An antibody Fv against a Mytilus BTB domain-containing protein

Our target was a BTB domain-containing protein from Mytilus, possibly just one domain of it, with this sequence: MCDVTFRVGHDRTLINAHKFMLSSRSAVFHTMFEGSLPEKGEITIPDIDDNTFRDILKYFYSDDITITNNNVKEMLYAADKYMLAAVKRKCETVLKQTAQSEHATKALQTGYQYHLLELQTESLDYIEMNTNACLLSEHAVSLSKDCLELILKSDF

We started from this Fv, numbered sequentially along each chain: VH: EVQLVQSGAEVKKPGESLKISCRGSGYNFILFYIGWVRQMPGKGLEWMGIIYPAFSNIRYSPSFQGQVTISADKSINTAYLQWSSLKASDTAMYYCARIPVFTIIDGDDLYYWGQGTLVTVSS VL: DIQMTQSPSSLSASVGDRVTITCRASQSVFYNLNWYQQKPGKTPKLLIYAADYLQSGVPSRFSGSGSGTDFTLTISSLQPEDFATYYCQQTYDRSSYSFGQGTKVEIK

In silico complex, binder last:
Amino acid sequence: MCDVTFRVGHDRTLINAHKFMLSSRSAVFHTMFEGSLPEKGEITIPDIDDNTFRDILKYFYSDDITITNNNVKEMLYAADKYMLAAVKRKCETVLKQTAQSEHATKALQTGYQYHLLELQTESLDYIEMNTNACLLSEHAVSLSKDCLELILKSDF
Amino acid sequence: EVQLVQSGAEVKKPGESLKISCRGSGYNFILFYIGWVRQMPGKGLEWMGIIYPAFSNIRYSPSFQGQVTISADKSINTAYLQWSSLKASDTAMYYCARIPVFTIIDGDDLYYWGQGTLVTVSS
Amino acid sequence: DIQMTQSPSSLSASVGDRVTITCRASQSVFYNLNWYQQKPGKTPKLLIYAADYLQSGVPSRFSGSGSGTDFTLTISSLQPEDFATYYCQQTYDRSSYSFGQGTKVEIK
Repeated sequence: MCDVTFRVGHDRTLINAHKFMLSSRSAVFHTMFEGSLPEKGEITIPDIDDNTFRDILKYFYSDDITITNNNVKEMLYAADKYMLAAVKRKCETVLKQTAQSEHATKALQTGYQYHLLELQTESLDYIEMNTNACLLSEHAVSLSKDCLELILKSDF
Repeated sequence: EVQLVQSGAEVKKPGESLKISCRGSGYNFILFYIGWVRQMPGKGLEWMGIIYPAFSNIRYSPSFQGQVTISADKSINTAYLQWSSLKASDTAMYYCARIPVFTIIDGDDLYYWGQGTLVTVSS
Repeated sequence: DIQMTQSPSSLSASVGDRVTITCRASQSVFYNLNWYQQKPGKTPKLLIYAADYLQSGVPSRFSGSGSGTDFTLTISSLQPEDFATYYCQQTYDRSSYSFGQGTKVEIK
């Protein structure tokens, strides 16, 4: 019997689940369900789309999750929010594939934002070897001051 | 009653460090985010970043990443905003705000703001 | 980053006027939008949350509407105490709970 209801994403999709499963798999959900949450109403998750949330639930129940270039950004956001370390590591593995291309500035920024050290290192290495291709690319992103400092320090 | 009490006003010189605080009371501190907002004199509100104190899970606005440090000590229900080296351009009012982790429509899901900490940085 | 654009930047109005302020997000924020009122030297006060829920203690002349990218704050009959600056804020992406630039409502 499901004992919690979520209203998720763009379409406010109704998703039912078990508090025990979520609590056992996520410290964030454990903390919230052990806390003084109101017993009435639906829990709204307005910042994660319903497909991503369903994939995370599948992971909670079955350990099965598929992460691709198409879903990795949304999955990384959700995994970070709910502190799912194994999912974050899987996201990093997928993102490292983009660290070897003209998309490396985006990969570096993501690695810094989410504290993904392997992604940072691989992105920096590629940018150092391919500076113009990365920084002048149509796919280049504006880097934070800290990311620019990382590039400057690593050119040695 | 829910309260967010911020540390008092600060007058500092460029290059000095500073750590200001925001103490929550009247609610379970670890069930909410704490956000920080800057307002420069005569200007609008600017989002700086957010912390989930239960796990020290931090996210900065891109404009502020690397410029400040957000932290918390959940044992004393306190969040912090910190500079290693102040600039004159850091002169502003700084607010903390309690932010719900989950939004419950028709619930008591309220946003609360601290009273603000005025930071003045001048030679 | 989700950019929030308010319109107008300022307006002049008389007591009793209906005032409409708009806020546009650079991408959908669903219903994750708050409205705040701020008077000089004061802490911002929440008026509206989740696009159209009135905060407790806020007069019913204030209302919010919209979803997705386009949002409106309406003051149905402006009162002397309503001369202030108003801000929208998206509460969708917690890494960037960005504000609009503000709308100053002044007495005509």

Every structure and effect you will meet here is computational, so each verdict comes from a prediction rather than an assay.

The first mutant was heavy-chain V101F, in CDR-H3, where the valine rested against the target's Met32. Computed binding went up, and this became the parent sequence. The phenylalanine kept Met32 and also reached Val28, Lys81 and Tyr82, while heavy-chain Asn57 gained a hydrogen bond to the backbone of the target's Asp80. The larger ring probably covered more of a largely hydrophobic patch.

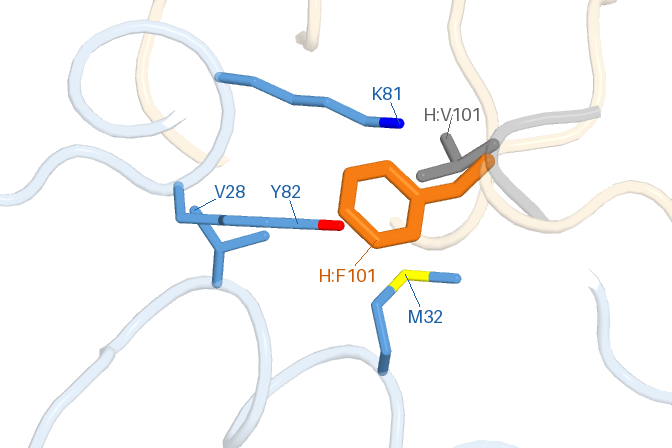
Heavy-chain V101F near target Val28, Met32, Lys81 and Tyr82, with the old side chain in gray, the new one in orange and the target's residues in blue. The close-ups each come from a single predicted structure, whose polar contacts are dashed; the description keeps to bonds found in a majority of the models.

Next came heavy-chain F55L, in CDR-H2. The phenylalanine lay across the target's Ala27, Val28, Thr31 and Met83. Predicted affinity was lower, so we kept the parent sequence. Leucine no longer reached Thr31, and heavy-chain Leu31 and Tyr52 lost contacts too. A broad ring may cover this helix surface better than a smaller, branched side chain.

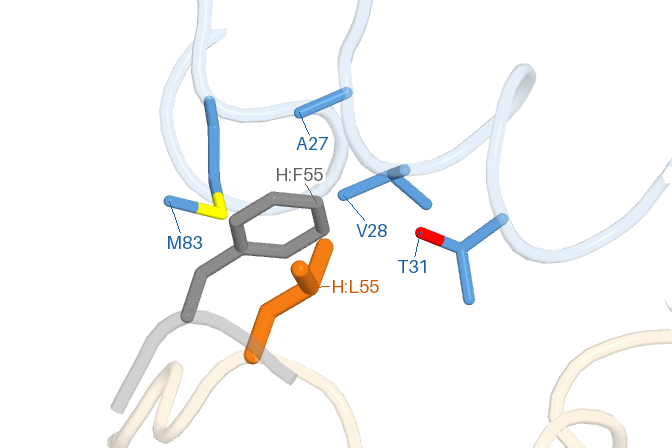
Heavy-chain F55L with target Ala27, Val28, Thr31 and Met83.

In the same loop we had heavy-chain Y52F/N57I. Tyr52 touched the target's Val28 and Met32, while Asn57 sat against Met83 and hydrogen-bonded to the Asp80 backbone. The pair was expected to hurt and was dropped. Phe52 only grazed Val28, and Ile57 kept Met83 but had no amide to make the hydrogen bond. Losing polar groups may have loosened the loop's fit, though we could not say which change mattered.

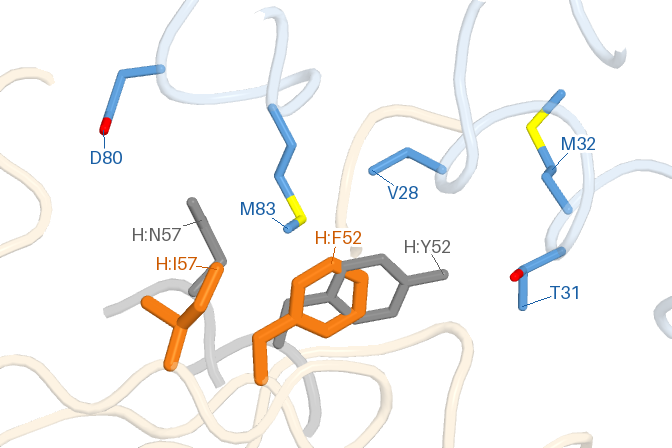
Heavy-chain Y52F/N57I with target Val28, Thr31, Met32, Asp80 and Met83.

Then came heavy-chain Y33L/T103F. Tyr33, in CDR-H1, just brushed the target's Lys81. Thr103, in CDR-H3, touched Pro46 and hydrogen-bonded to Thr44 through its backbone. Computed binding went up, giving us a new parent sequence. The Fv shifted on the target: Leu33 made no lasting contact, and Phe103 settled among Phe29, Met32, Leu37, Ile43 and Ile45. The backbones of heavy-chain Phe101 and Phe102 gained hydrogen bonds to the target's Lys81 and Tyr82. Burying a ring among hydrophobic residues is a plausible explanation, but removing Tyr33 may also have allowed the move.

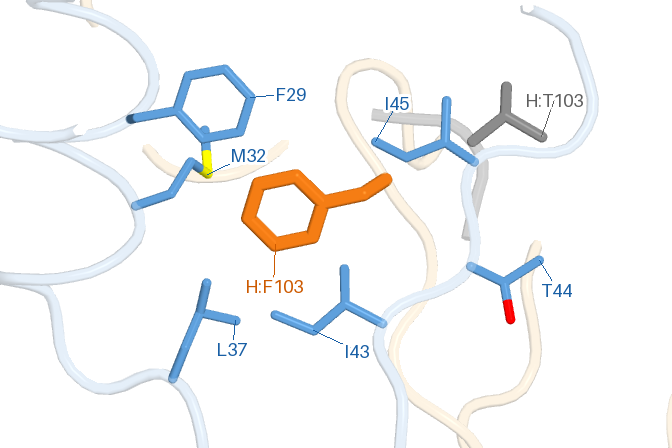
Heavy-chain T103F, with the old binder laid onto the new pose, and target Phe29, Met32, Leu37, Ile43, Thr44 and Ile45.

Heavy-chain F101V then put the original valine back. By now Phe101 leaned on the target's Lys81 and hydrogen-bonded to it through the backbone. Predicted affinity was higher, and we carried the valine forward. It kept the hydrogen bond, while heavy-chain Phe102 gained the target's Phe29 and Phe103 drew away from Met32 and Ile43. Notice that opposite changes at one position had each been favored. Perhaps three consecutive phenylalanines crowded the loop, so that the best size at 101 depended on its neighbors.

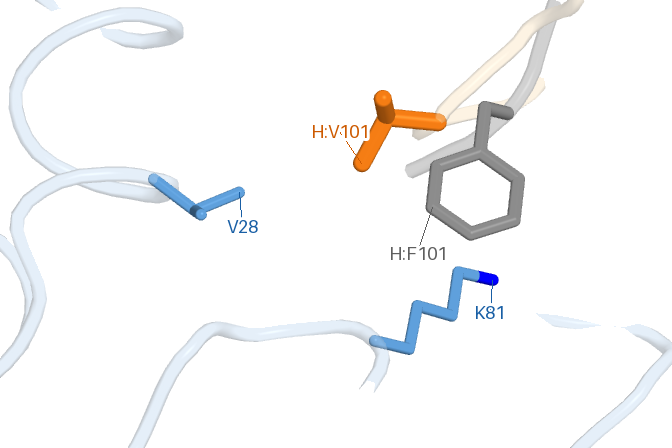
Heavy-chain F101V with target Val28 and Lys81.

The next mutant combined heavy-chain I30L with light-chain R94F. Ile30, in CDR-H1, rested on the target's Thr31. Arg94, in CDR-L3, formed a salt bridge with Asp80 and a hydrogen bond to its backbone. Computed binding went down sharply, and the parent sequence stayed. Leu30 scarcely reached Thr31, and Phe94 lay against Tyr77 and Lys81, with no way to replace either polar interaction. The lost charge pairing was a natural suspect, but the heavy-chain change could have contributed.

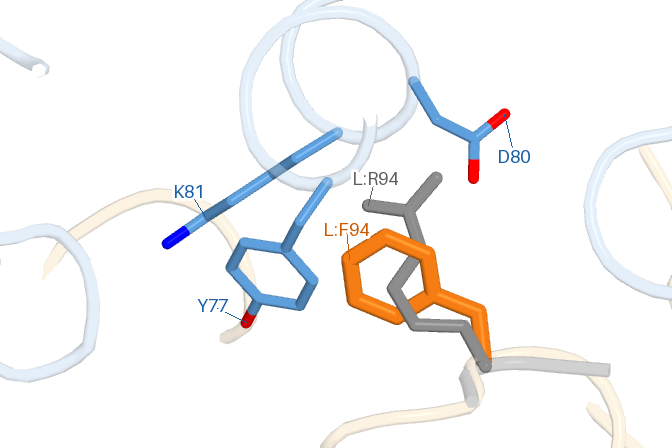
Light-chain R94F with target Tyr77, Asp80 and Lys81.

Light-chain Y49F/Y53L changed a framework residue and one in CDR-L2. Both tyrosines touched the target's Pro46, and Tyr53 also lay against Arg12, hydrogen-bonding to it and to the Gly9 backbone. Predicted affinity was lower, so neither change was kept. Phe49 had no stable contact, and Leu53 retained only the packing against Arg12. Giving up Pro46 and the hydrogen bonds probably weakened this edge of the modelled interface.

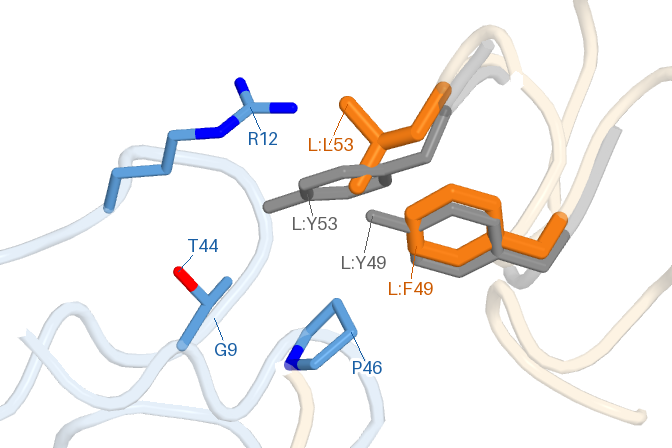
Light-chain Y49F/Y53L with target Gly9, Arg12, Thr44 and Pro46.

Heavy-chain I30T with light-chain R94Y returned to the isoleucine on the target's Thr31 and the arginine paired with Asp80. This mutant was expected to hurt a great deal, and we set it aside. Thr30 and Tyr94 made only glancing contact with those partners, and a tyrosine hydroxyl supplies no positive charge. Both large losses fitted a need for the salt bridge, yet both also removed Ile30, so the two positions remained entangled.

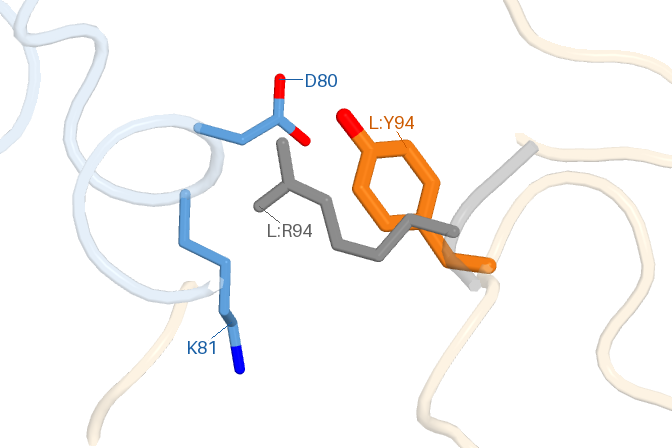
Light-chain R94Y with target Asp80 and Lys81.

Now consider light-chain F30W/D52S. Phe30, in CDR-L1, was touching the target's Glu74, and Asp52, in CDR-L2, hydrogen-bonded to His10. Computed binding went up, and the mutant became the parent sequence. Trp30 lay along the target's Asp47, Ile48 and Asp49, while Ser52 had no persistent contact. The broad indole may have suited that loop, and removing a negative charge may have helped beside an acidic stretch. Neither change was tested alone.

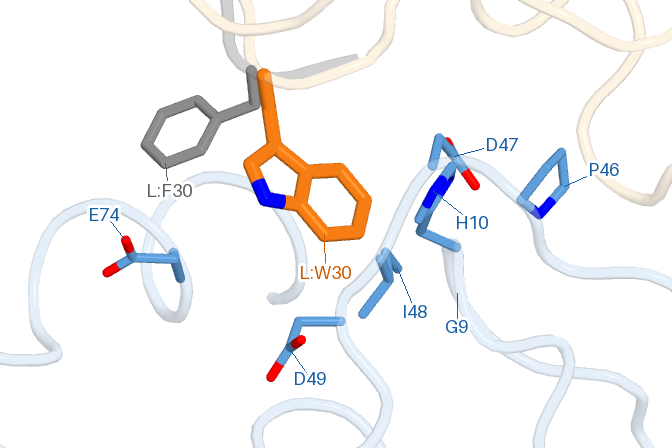
Light-chain F30W with target Gly9, His10, Pro46, Asp47, Ile48, Asp49 and Glu74.

We then paired heavy-chain I104G with light-chain Y31F. Ile104, in CDR-H3, touched the target's Pro38, and Tyr31, in CDR-L1, touched His10. Predicted affinity was about the same, and the parent sequence stood. Gly104 only skimmed Pro38 and Glu42, while Phe31 still met His10. Unless the effects cancelled, neither the isoleucine side chain nor the tyrosine hydroxyl was contributing much.

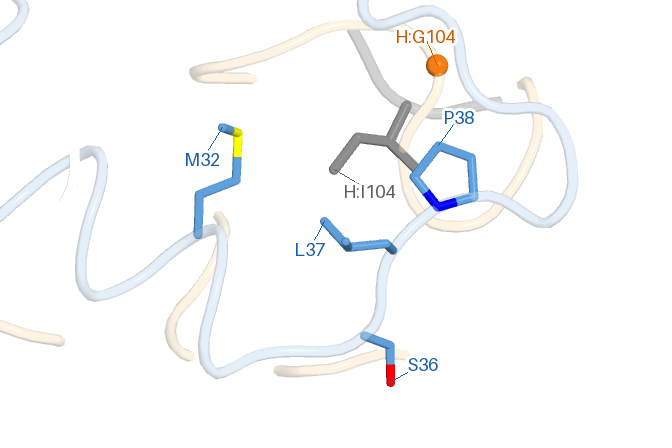
Heavy-chain I104G with target Met32, Ser36, Leu37 and Pro38.

Heavy-chain L31V shortened a CDR-H1 residue that sat against the target's Thr31, Met32 and Gly35. Computed binding hardly moved, so we stayed with leucine. Valine reached the same residues only lightly, which suggested that close packing here added little.

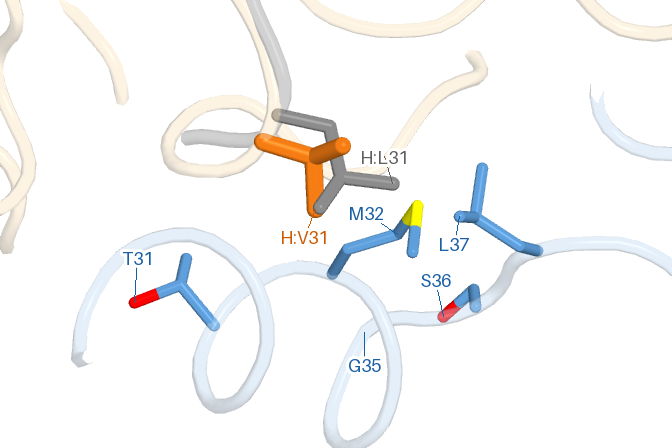
Heavy-chain L31V with target Thr31, Met32, Gly35, Ser36 and Leu37.

Light-chain Y53W replaced the tyrosine that lay against the target's Arg12 and Pro46 and hydrogen-bonded to Arg12. It was expected to make little difference and was not adopted. Tryptophan lost the hydrogen bond, kept both packing partners and added Thr44. Either the ring mattered more than the bond, or the extra surface made up for it.

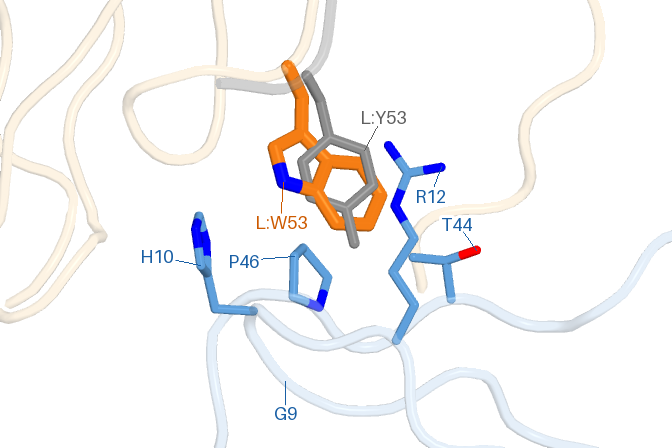
Light-chain Y53W with target Gly9, His10, Arg12, Thr44 and Pro46.

Heavy-chain F102Y added a hydroxyl to the CDR-H3 ring nestled among the target's Val28, Phe29, Met32, Ile43 and Tyr82. Predicted affinity was lower, and we kept phenylalanine. The tyrosine lost Phe29 and Ile43 and picked up Lys81, while heavy-chain Phe103 moved off the target's Thr44 and Pro46. A hydroxyl is costly to bury without a partner, which probably pushed the ring out of its hydrophobic seat.

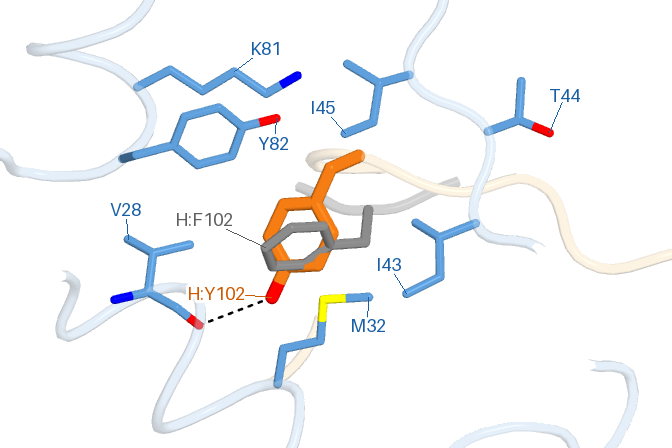
Heavy-chain F102Y with target Val28, Met32, Ile43, Thr44, Ile45, Lys81 and Tyr82.

With light-chain Y53S, we came back to the tyrosine on the target's Arg12 and Pro46. Computed binding went down, leaving the parent sequence in place. Serine held no steady contact, the Fv shifted, and heavy-chain Val101 lost its hydrogen bond to the target's Lys81. Taken with the tryptophan and leucine mutants, this suggested that a large aromatic side chain here helped brace the pose.

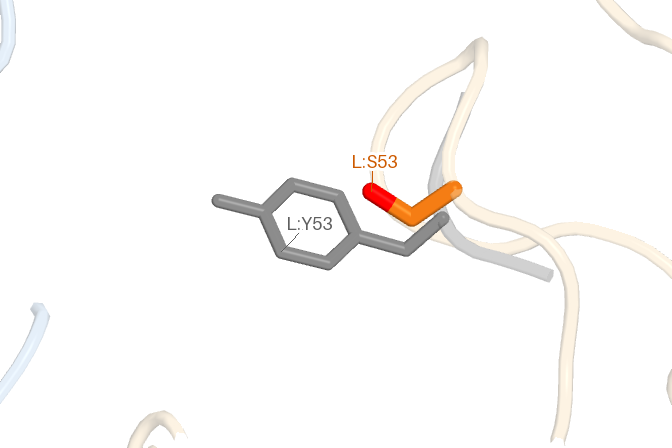
Light-chain Y53S, with the old binder laid onto the new pose and no target residue close enough to be drawn.

Heavy-chain I104F with light-chain Y31I revisited the residues touching the target's Pro38 and His10, respectively. The combination was expected to hurt and was not kept. Phe104 moved to Pro46 and made a backbone hydrogen bond with Thr44, taking up partners that heavy-chain Phe103 had held. Ile31 went to Asp47, and heavy-chain Phe102 lost the target's Ile43. The extra ring may have displaced CDR-H3, although the loss of the light-chain aromatic could also have been responsible.

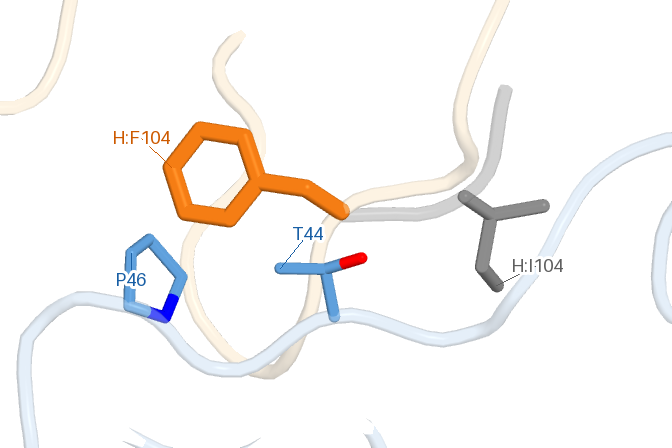
Heavy-chain I104F, with the old binder laid onto the new pose, and target Thr44 and Pro46.

Heavy-chain F55Y/F103Y put hydroxyls on two rings. Phe55 covered the target's Ala27, Val28 and Met83, while Phe103 lay on Thr44 and Pro46 with a backbone hydrogen bond to Thr44. Predicted affinity was lower, and the parent sequence remained. Tyr55 lost Val28 but gained hydrogen bonds to Thr31 and the Ala27 backbone, and Tyr103 kept the same contacts. These contacts did not clearly explain the result, though new hydrogen bonds need not repay the cost of taking a hydroxyl out of water.

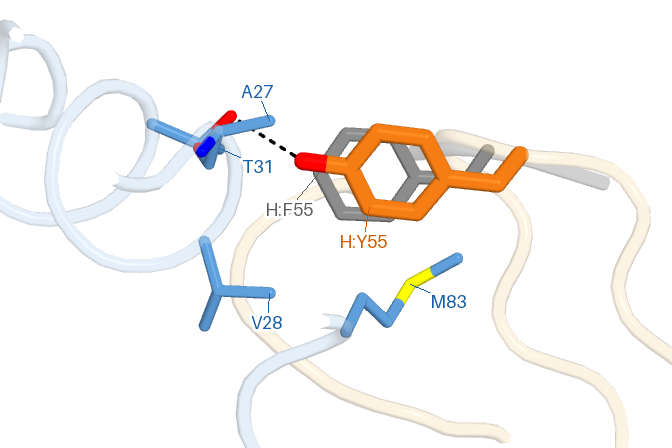
Heavy-chain F55Y with target Ala27, Val28, Thr31 and Met83.

That left us with a best design carrying heavy-chain Y33L/T103F and light-chain F30W/D52S, with heavy-chain position 101 back at valine. Its predicted affinity was far higher than at the start, and its interface was modelled with confidence. Here is its sequence: VH: EVQLVQSGAEVKKPGESLKISCRGSGYNFILFLIGWVRQMPGKGLEWMGIIYPAFSNIRYSPSFQGQVTISADKSINTAYLQWSSLKASDTAMYYCARIPVFFIIDGDDLYYWGQGTLVTVSS VL: DIQMTQSPSSLSASVGDRVTITCRASQSVWYNLNWYQQKPGKTPKLLIYAASYLQSGVPSRFSGSGSGTDFTLTISSLQPEDFATYYCQQTYDRSSYSFGQGTKVEIK

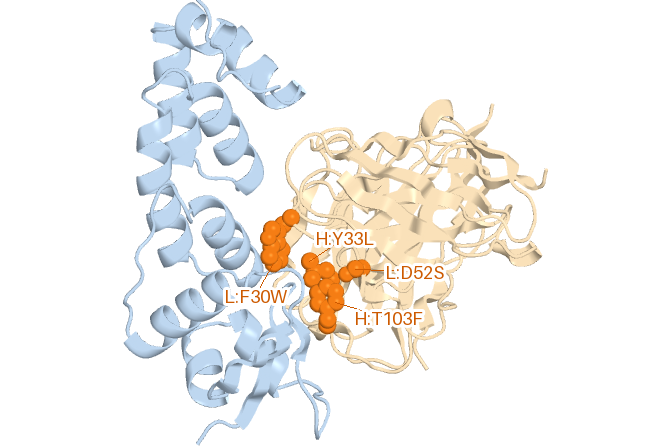
The whole final complex, with the target in pale blue, the binder in pale orange and the side chains that differ from the start as orange spheres.

So what did this target want? The predictions favored a hydrophobic center, with heavy-chain Phe102 among the target's Val28, Phe29, Met32, Ile43 and Tyr82, and heavy-chain Phe55 over Ala27, Val28 and Met83. They favored heavy-chain Phe103, alongside Leu33, lying on the target's Thr44 and Pro46 with a backbone hydrogen bond. In that setting, valine was preferred at heavy-chain 101.

Around the edge, they favored tyrosine or tryptophan at light-chain 53 against the target's Arg12 and Pro46, and light-chain Trp30, together with Ser52, with the indole along the target's Asp47 to Asp49. Heavy-chain Arg59 paired with the target's Asp80 in the final model, although it was never varied. Light-chain Arg94 and heavy-chain Ile30 were best kept: replacing them together cost the most computed binding, even though the arginine's salt bridge was not evident in the final model.

The predictions argued against a hydroxyl at heavy-chain 102, leucine at heavy-chain 55 and a small side chain at light-chain 53. Less directly, they discouraged stripping the polar groups from heavy-chain 52 and 57, or crowding more rings into CDR-H3. Heavy-chain 31 and 104 appeared to tolerate smaller side chains, so those were the places where the models left some freedom.